Scientist: The target is a cyclic nucleotide-binding domain-containing protein, or possibly one domain of it, and the binder is a 124-residue nanobody.

Target sequence: MDLLEIFSDSEDLVDFPAGSVIITEGQEGDLMYVVMDGEAVISLKEKELATAGPGEIIGEMALINSEIRSATVTARTDCTLAQIDQKSFESLLRYVPDFSMHVMNVLANRLQTAYDLIE

Starting nanobody: EVQLVESGGGLVQPGGSLRLSCAASGFIGEADVLSWVRQAPGKGLEWVAVILLVSGIIDYVDSVKGRFTISRDNAKKSLYLQMNSLRAEDTAVYYCARASLADIIANTIETSVRGQGTLVTVSS

Here is the predicted structure of the unmutated complex.
Amino acid sequence: MDLLEIFSDSEDLVDFPAGSVIITEGQEGDLMYVVMDGEAVISLKEKELATAGPGEIIGEMALINSEIRSATVTARTDCTLAQIDQKSFESLLRYVPDFSMHVMNVLANRLQTAYDLIE
Amino acid sequence: EVQLVESGGGLVQPGGSLRLSCAASGFIGEADVLSWVRQAPGKGLEWVAVILLVSGIIDYVDSVKGRFTISRDNAKKSLYLQMNSLRAEDTAVYYCARASLADIIANTIETSVRGQGTLVTVSS
């Protein structure tokens, strides 16, 4: 499954310069993103939980089980992101067979990092 | 260049059946999606049925599930829509359409390549 290939010609790309905030924890959200270029940092209460580079997703939790952002995402470098709303997310699940496993793996990895921080 | 020609429309009573055909010419890439799109009088375009060329995944809008069947004959470069148990709300101009997977994911019907359409009227 290659999200970079799927969205390479997308008209829904948006740019975030380095240092800018893409997602703020605690705010409402209705979009997720695919990183097309650059690197973003996922954090909560100022602790880094993960990074996301090209082909990786951010902000998916707001589309899965809550409209509230569970983490802050900041552009570490200049980033180009593909924007994905609820309808497109559901289409990805339906039409890209590996997408649901990709989401589950992302969540599992971020959960493991969160476990490590508790210790 | 892809060209699409729809046929098979007509007047039919509620509960009746029609089979729409679409002849395609030109190059159809592996990433393409073939579909049927309809436009009811005074309404916007609506995806009715899709078939993803590489994976073979087929999907329908909920209102036609169980009643409509999309199929293709790759050798003849033809797309079909078998419509059964037709209802008045199925009245529309039906288009055969080619789109990219990205277009289907983004639900952007206006970027699809379509033919001239074939009118289906369901009326007593």
């Amino acid at each position: 499954m290659d999200l970079l290939e799927i969205f390479s010609d997308s008209e829904d790309l948006v740019d975030f310069p380095a240092g800018s905030v893409i997602i703020t924890e605690g705010q409402e959200g209705d979009l997720m993103y695919v990183v097309m270029d650059g690197e973003a940092v996922i954090s909560l209460k100022e602790k880094e939980l993960a990074t996301a580079g090209p082909g990786e997703i951010i902000g998916e939790m707001a589309l899965i089980n809550s409209e509230i952002r569970s983490a802050t995402v900041t552009a570490r470098t200049d980033c180009t992101l593909a924007q994905i709303d609820q309808k497109s997310f559901e289409s990805l699940l339906r039409y890209v067979p590996d997408f649901s496993m990709h989401v589950m793996n992302v969540l599992a990895n971020r959960l493991q990092t969160a476990y490590d921080l508790i210790e | 260049e892809v060209q699409l020609v729809e046929s098979g429309g007509g007047l039919v009573q509620p509960g009746g059946s029609l089979r729409l055909s679409c002849a395609a010419s030109g190059f159809i890439g592996e990433a393409d999606v073939l579909s049927w799109v309809r436009q009811a009088p005074g309404k916007g375009l609506e995806w009715v049925a899709v078939i993803l060329l590489v994976s073979g995944i087929i999907d329908y809008v909920d209102s036609v599930k169980g009643r409509f069947t999309i199929s293709r004959d790759n050798a003849k470069k033809s797309l079909y829509l078998q419509m059964n148990s037709l209802r008045a709300e199925d009245t529309a101009v039906y288009y055969c359409a080619r789109a990219s997977l990205a277009d289907i994911i983004a639900n952007t019907i206006e970027t699809s390549v379509r033919g001239q359409g074939t009118l289906v009227t369901v009326s007593s």

Where do they meet?

Colleague: The site combines helix and loop residues from two stretches of the target: the acidic N-terminal region, which also holds Ile6 and Phe7, and the segment from Ser88 to Pro97. The nanobody starts with CDR2 against the target's Arg94 and Tyr95, while CDR3 reaches both stretches. Numbering is sequential along each chain and follows no antibody scheme. Every structure and binding verdict here is computed, not measured.

Scientist: All the substitutions are in the nanobody. Its Leu52, in CDR2, rests on the target's Tyr95. Does leucine 52 to methionine leave affinity intact?

Colleague: Yes, predicted affinity is about the same. Methionine also rests on Tyr95, apparently doing a similar hydrophobic job. The starting design stays.

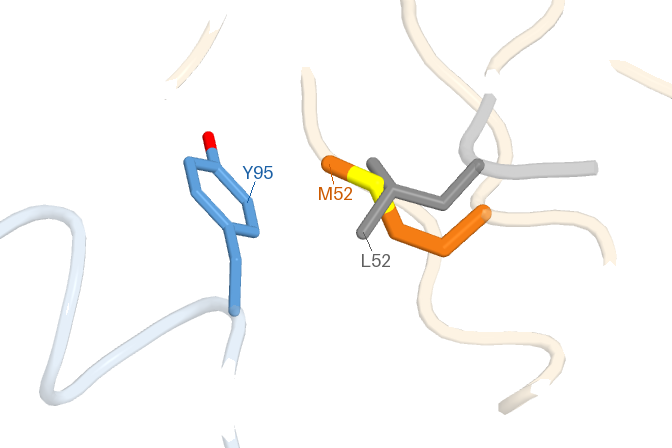
Leucine 52 to methionine beside target Tyr95, with the old side chain gray, the new one orange and the target's residues blue. Throughout, dashed lines are the polar contacts of just the one model drawn; the discussion ignores those that don't recur across predictions.

Scientist: Ala106 in CDR3 grazes the target's Asp12 and Ser88. What happens with alanine 106 to serine?

Colleague: Predicted binding stays put. Serine only brushes Ser88, so its hydroxyl probably has little to work with. Alanine is retained.

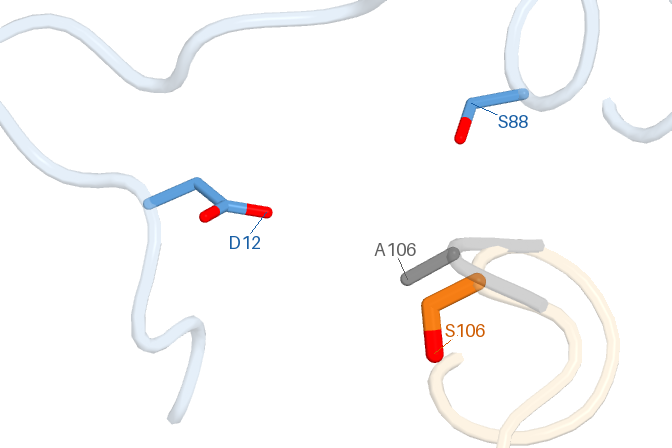
Alanine 106 to serine, with target Asp12 and Ser88.

Scientist: Ile57 in CDR2 touches target Tyr95. Ile105 in CDR3 sits against target Phe7, Ser88, Ser91 and Leu92, with a backbone hydrogen bond to Ser88. How would isoleucine 57 to leucine plus isoleucine 105 to proline change engagement?

Colleague: They weaken modelled engagement, so neither is kept. The candidate has no reliable placement on the target. Proline restricts the backbone and lacks an amide hydrogen, which could disturb CDR3, but the two effects can't be separated.

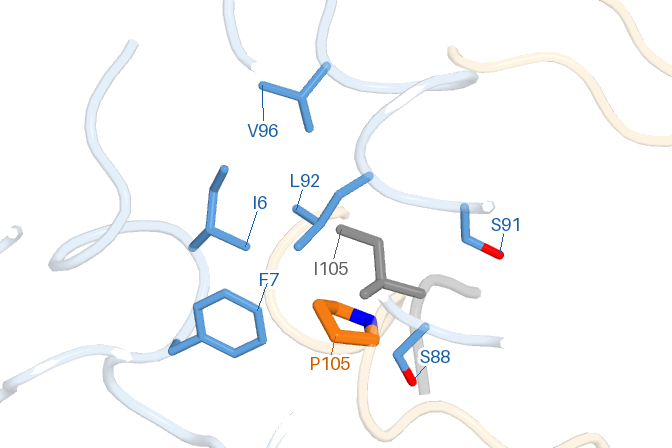
Isoleucine 105 to proline, laid onto the earlier design's pose, with target Ile6, Phe7, Ser88, Ser91, Leu92 and Val96.

Scientist: Leu52 and CDR3's Ile104 both lean on target Tyr95. Tell me plainly whether leucine 52 to valine with isoleucine 104 to phenylalanine helps or harms.

Colleague: It helps predicted binding greatly, making this the best design so far. Both new residues still meet Tyr95. Elsewhere, binder Ala31 gains contact with target Glu5, binder Val54 reaches target Val96, and binder Ser55 hydrogen-bonds to Tyr95's backbone. An aromatic ring may suit the tyrosine while the smaller valine lets CDR2 settle closer, though neither can be credited alone.

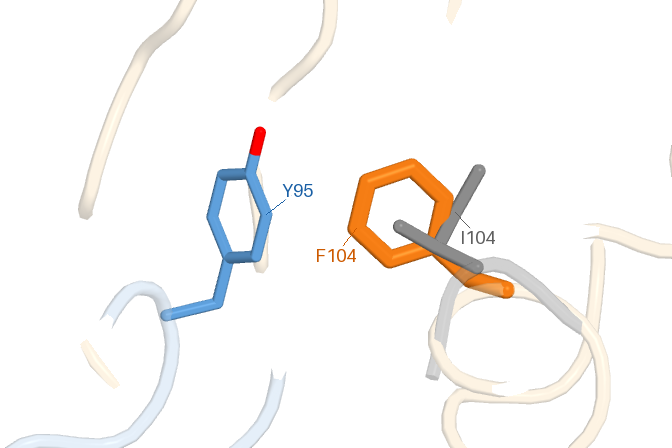
Isoleucine 104 to phenylalanine, with target Tyr95.

Scientist: Asp103 in CDR3 skims the target's Asp9 and Glu11. Is aspartate 103 to tyrosine predicted to strengthen or weaken binding?

Colleague: Neither; it stays about the same, and aspartate remains. Tyrosine lies against Glu11, and the binder's framework Lys65 is no longer near the similarly charged target Arg94. Both sound favorable, so the contacts don't explain the tie.

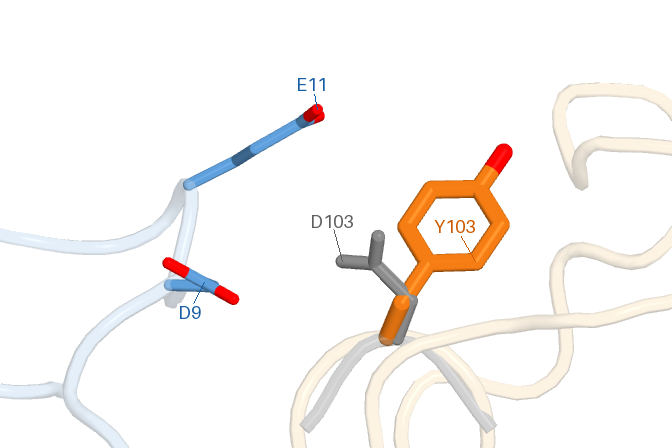
Aspartate 103 to tyrosine, with target Asp9 and Glu11.

Scientist: In CDR1, Ala31 touches target Glu5 and Leu34 has no consistent target partner. CDR3's Ala102 meets target Phe7 and Ser10. Does affinity hold with alanine 31 to tyrosine, leucine 34 to glutamate and alanine 102 to glycine?

Colleague: Yes, predicted affinity is essentially unchanged, and none is adopted. Tyr31 covers target Asp2, Glu5 and Ile6 and hydrogen-bonds to Asp2's backbone. Gly102 makes a backbone-to-backbone hydrogen bond with Ile6, but binder Val54 leaves target Val96. Gains and losses may cancel.

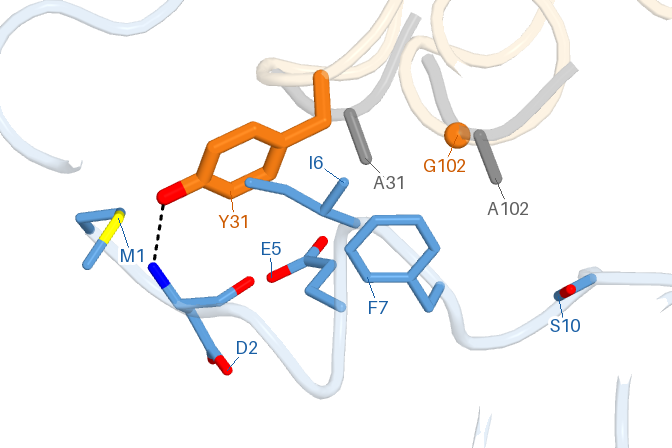
Alanine 31 to tyrosine and alanine 102 to glycine, with target Met1, Asp2, Glu5, Ile6, Phe7 and Ser10.

Scientist: Ser55 in CDR2 hydrogen-bonds to the backbone of target Tyr95. What happens with serine 55 to tyrosine?

Colleague: Computed binding stays level, so serine stays. Tyrosine instead bonds to target Met1's backbone and lies on Val96 and Pro97. Binder Ala31 and Val54 shift to Met1 from Glu5 and Val96, and binder Leu101 loses Val96. It looks like an even trade.

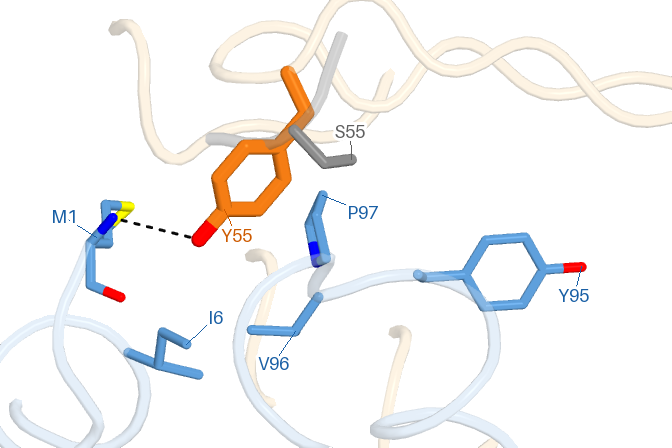
Serine 55 to tyrosine, with target Met1, Ile6, Tyr95, Val96 and Pro97.

Scientist: Thr108 in CDR3 makes no lasting contact with the target. How would threonine 108 to arginine change engagement?

Colleague: It strengthens predicted engagement and joins the best design so far. Arg108 forms a salt bridge with target Asp12. Its long, positive side chain probably reaches an acidic loop that threonine cannot use.

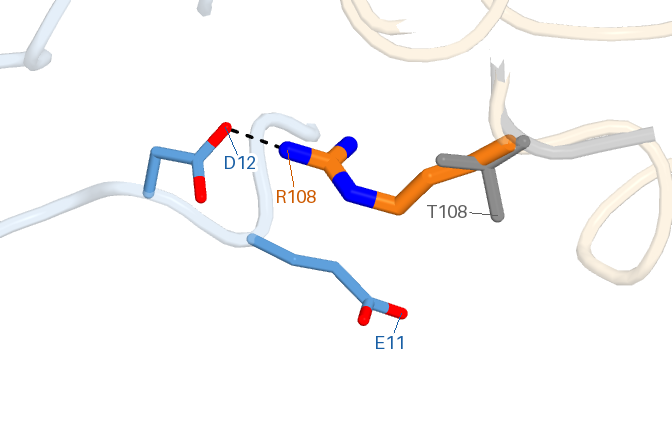
Threonine 108 to arginine, with target Glu11 and Asp12.

Scientist: Alongside that bridge, Ile57 now touches target Tyr95 and Pro97. CDR2's Asp59 forms a salt bridge with target Arg94, and both touches and hydrogen-bonds to Tyr95. Do isoleucine 57 to asparagine, aspartate 59 to arginine and arginine 108 to glutamate together help or harm?

Colleague: They harm predicted binding severely and are discarded. No trustworthy pose emerges. The charge reversals would put positive beside Arg94 and negative beside Asp12, while asparagine gives up hydrophobic surface. Any of these could contribute.

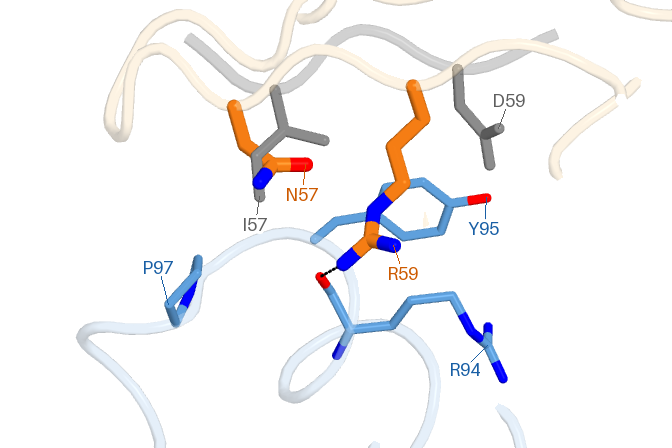
Aspartate 59 to arginine and isoleucine 57 to asparagine, with target Arg94, Tyr95 and Pro97.

Scientist: CDR3's Leu101 sits against target Ile6 and Val96, and Ile105 keeps its original contacts. Is leucine 101 to asparagine with isoleucine 105 to valine predicted to strengthen or weaken binding?

Colleague: Predicted to weaken it greatly, so both are dropped. Asn101 retains only Ile6. Val105 keeps target Ser91 and Leu92 but loses Phe7 and Ser88, including the hydrogen bond. A polar residue and a shorter one together probably cover this largely hydrophobic patch poorly.

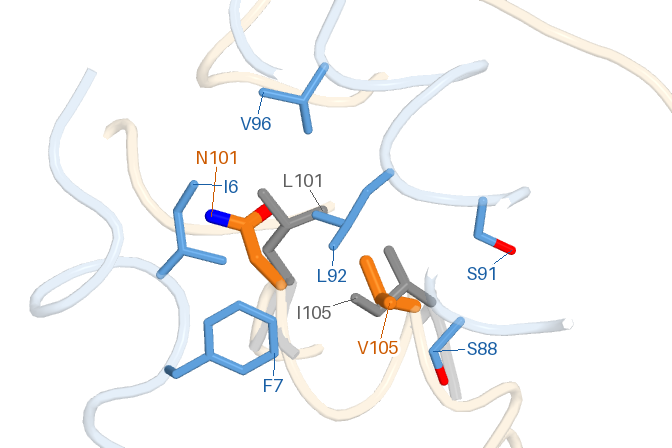
Isoleucine 105 to valine and leucine 101 to asparagine, with target Ile6, Phe7, Ser88, Ser91, Leu92 and Val96.

Scientist: Val54 in CDR2 rests on target Val96. Does valine 54 to threonine leave affinity intact?

Colleague: No, predicted affinity drops, and valine stays. Threonine touches target Met1 instead. The two side chains are similar in shape, so the hydroxyl is probably a poorer partner for Val96 than the methyl it replaces.

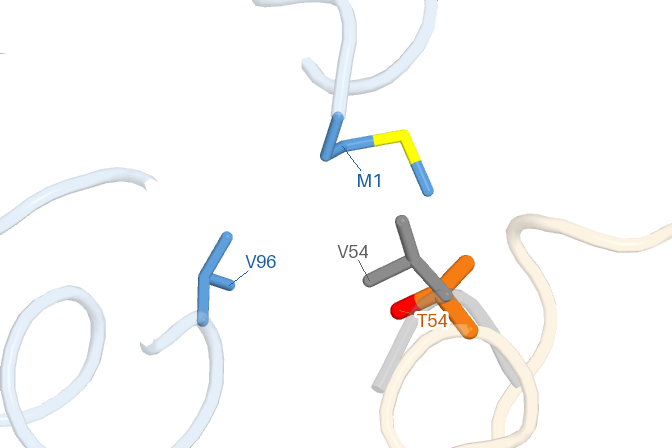
Valine 54 to threonine, with target Met1 and Val96.

Scientist: Ala31 still touches target Glu5. In CDR3, Glu110 has no regular target contact and Thr111 grazes target Glu11. What happens with alanine 31 to tyrosine, glutamate 110 to aspartate and threonine 111 to arginine?

Colleague: Predicted binding increases, and all three enter the best design so far. Tyr31 again covers target Asp2, Glu5 and Ile6 and bonds to Asp2's backbone. Asp110 stays unengaged. Arg111 lies along Glu11, forms a salt bridge with it and hydrogen-bonds to target Asp9's backbone. Charge pairing plausibly helps, but this candidate isolates no single substitution.

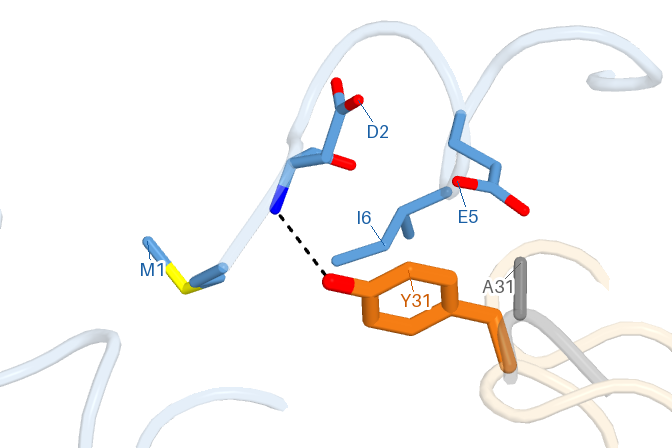
Alanine 31 to tyrosine, with target Met1, Asp2, Glu5 and Ile6.

Scientist: Arg111 holds those contacts, while Val52 and Phe104 meet target Tyr95. How would valine 52 to tyrosine, phenylalanine 104 to asparagine and arginine 111 to tyrosine change engagement?

Colleague: They weaken modelled engagement and aren't carried forward. Tyr52 still meets Tyr95, but Asn104 and Tyr111 find no stable partners, and binder Ile105 no longer packs against target Ser88. Losing aromatic packing and a salt bridge together is a likely cause.

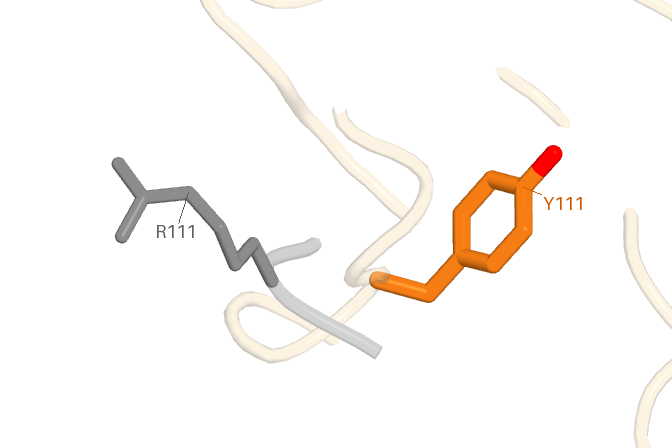
Arginine 111 to tyrosine, with the old binder laid onto the new pose and no target residue near enough to draw.

Scientist: Leu101 still contacts target Ile6 and Val96, and Ile105 contacts target Phe7, Ser88, Ser91 and Leu92. Plainly, does leucine 101 to phenylalanine with isoleucine 105 to leucine help or harm?

Colleague: It harms predicted binding badly, so neither is kept. Phe101 holds both partners and adds target Tyr95. Leu105 loses only the packing against Ser88, keeping that hydrogen bond. Farther away, binder Tyr31 loses target Asp2, and binder Arg111 its bond to target Asp9. Both replacements are hydrophobic, so their shapes may be shifting the wider interface.

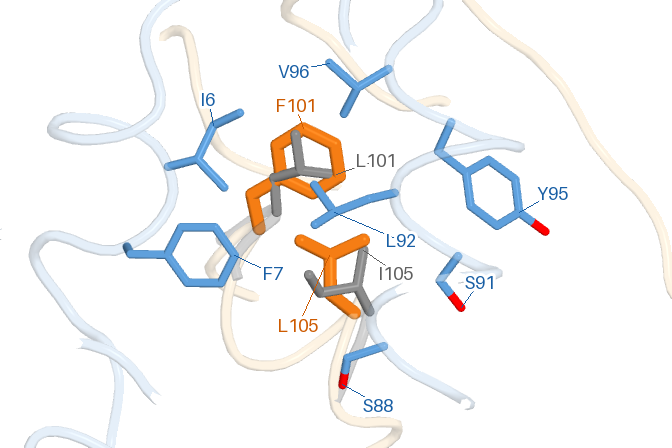
Isoleucine 105 to leucine and leucine 101 to phenylalanine, with target Ile6, Phe7, Ser88, Ser91, Leu92, Tyr95 and Val96.

Scientist: Ser55 still bonds to target Tyr95's backbone. With Tyr31 and both arginines now present, is serine 55 to tyrosine predicted to strengthen or weaken binding?

Colleague: Neither; predicted binding is about the same, and serine remains. Tyrosine exchanges the hydrogen bond for contact with target Val96 and Pro97, while binder Tyr31 loses target Asp2 and binder Leu101 loses Val96. Again, the ring seems to cost about what it adds.

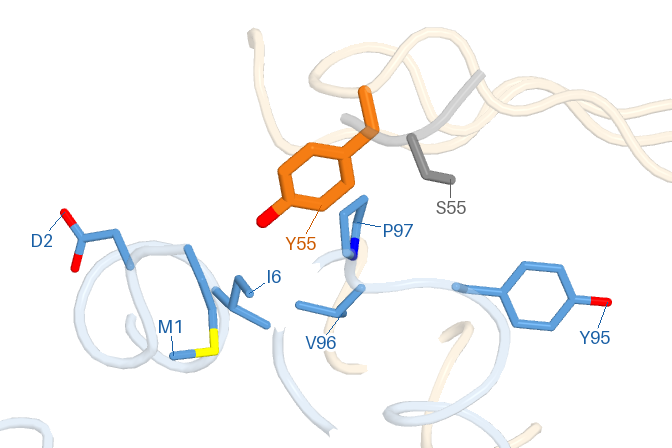
Serine 55 to tyrosine, with target Met1, Asp2, Ile6, Tyr95, Val96 and Pro97.

Scientist: With Leu101 against target Ile6 and Val96, does leucine 101 to valine alone leave affinity intact?

Colleague: Yes, predicted affinity holds, though without a gain leucine stays. Valine touches only Ile6, so this position's contact with Val96 appears dispensable. That suggests the earlier candidate with Asn101 suffers from its polarity, from the accompanying Val105, or from both.

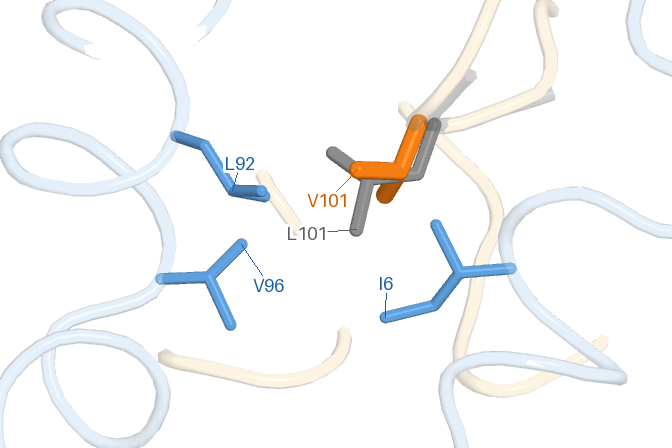
Leucine 101 to valine, with target Ile6, Leu92 and Val96.

Scientist: Which candidate ranks best overall?

Colleague: The one combining alanine 31 to tyrosine, leucine 52 to valine, isoleucine 104 to phenylalanine, threonine 108 to arginine, glutamate 110 to aspartate and threonine 111 to arginine. Its predicted binding is far better than the start's, and its interface is modelled with confidence.

Its sequence: EVQLVESGGGLVQPGGSLRLSCAASGFIGEYDVLSWVRQAPGKGLEWVAVIVLVSGIIDYVDSVKGRFTISRDNAKKSLYLQMNSLRAEDTAVYYCARASLADFIANRIDRSVRGQGTLVTVSS

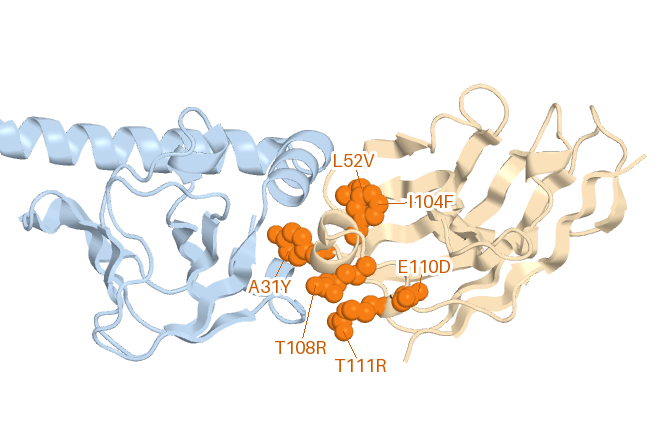
The final complex, with the target pale blue, the binder pale orange and side chains that differ from the start as orange spheres.

Scientist: So what does this target want from a binder?

Colleague: The predictions favor hydrophobic cover around target Tyr95, supplied by binder Ile57 and the pairing of small Val52 with aromatic Phe104. Nearby, they prefer nonpolar Val54 to threonine against target Val96, while binder position 55 accepts serine or tyrosine.

Over target Ile6, Phe7 and Leu92, they favor aliphatic binder residues: leucine or valine at 101 and isoleucine at 105. Every candidate replacing Ile105 ranks lower, although each carries a second substitution. Binder Tyr31 extends the interface toward the target's N-terminus, but its own contribution is uncertain.

They also favor complementary charges, with binder Asp59 facing target Arg94, and binder Arg108 and Arg111 facing target Asp12 and Glu11. Mostly from combined substitutions, they argue against reversing the charges at 59 and 108, placing polar residues on the hydrophobic contacts, or putting proline at 105. Extra bulk that merely trades one contact for another brings no predicted gain.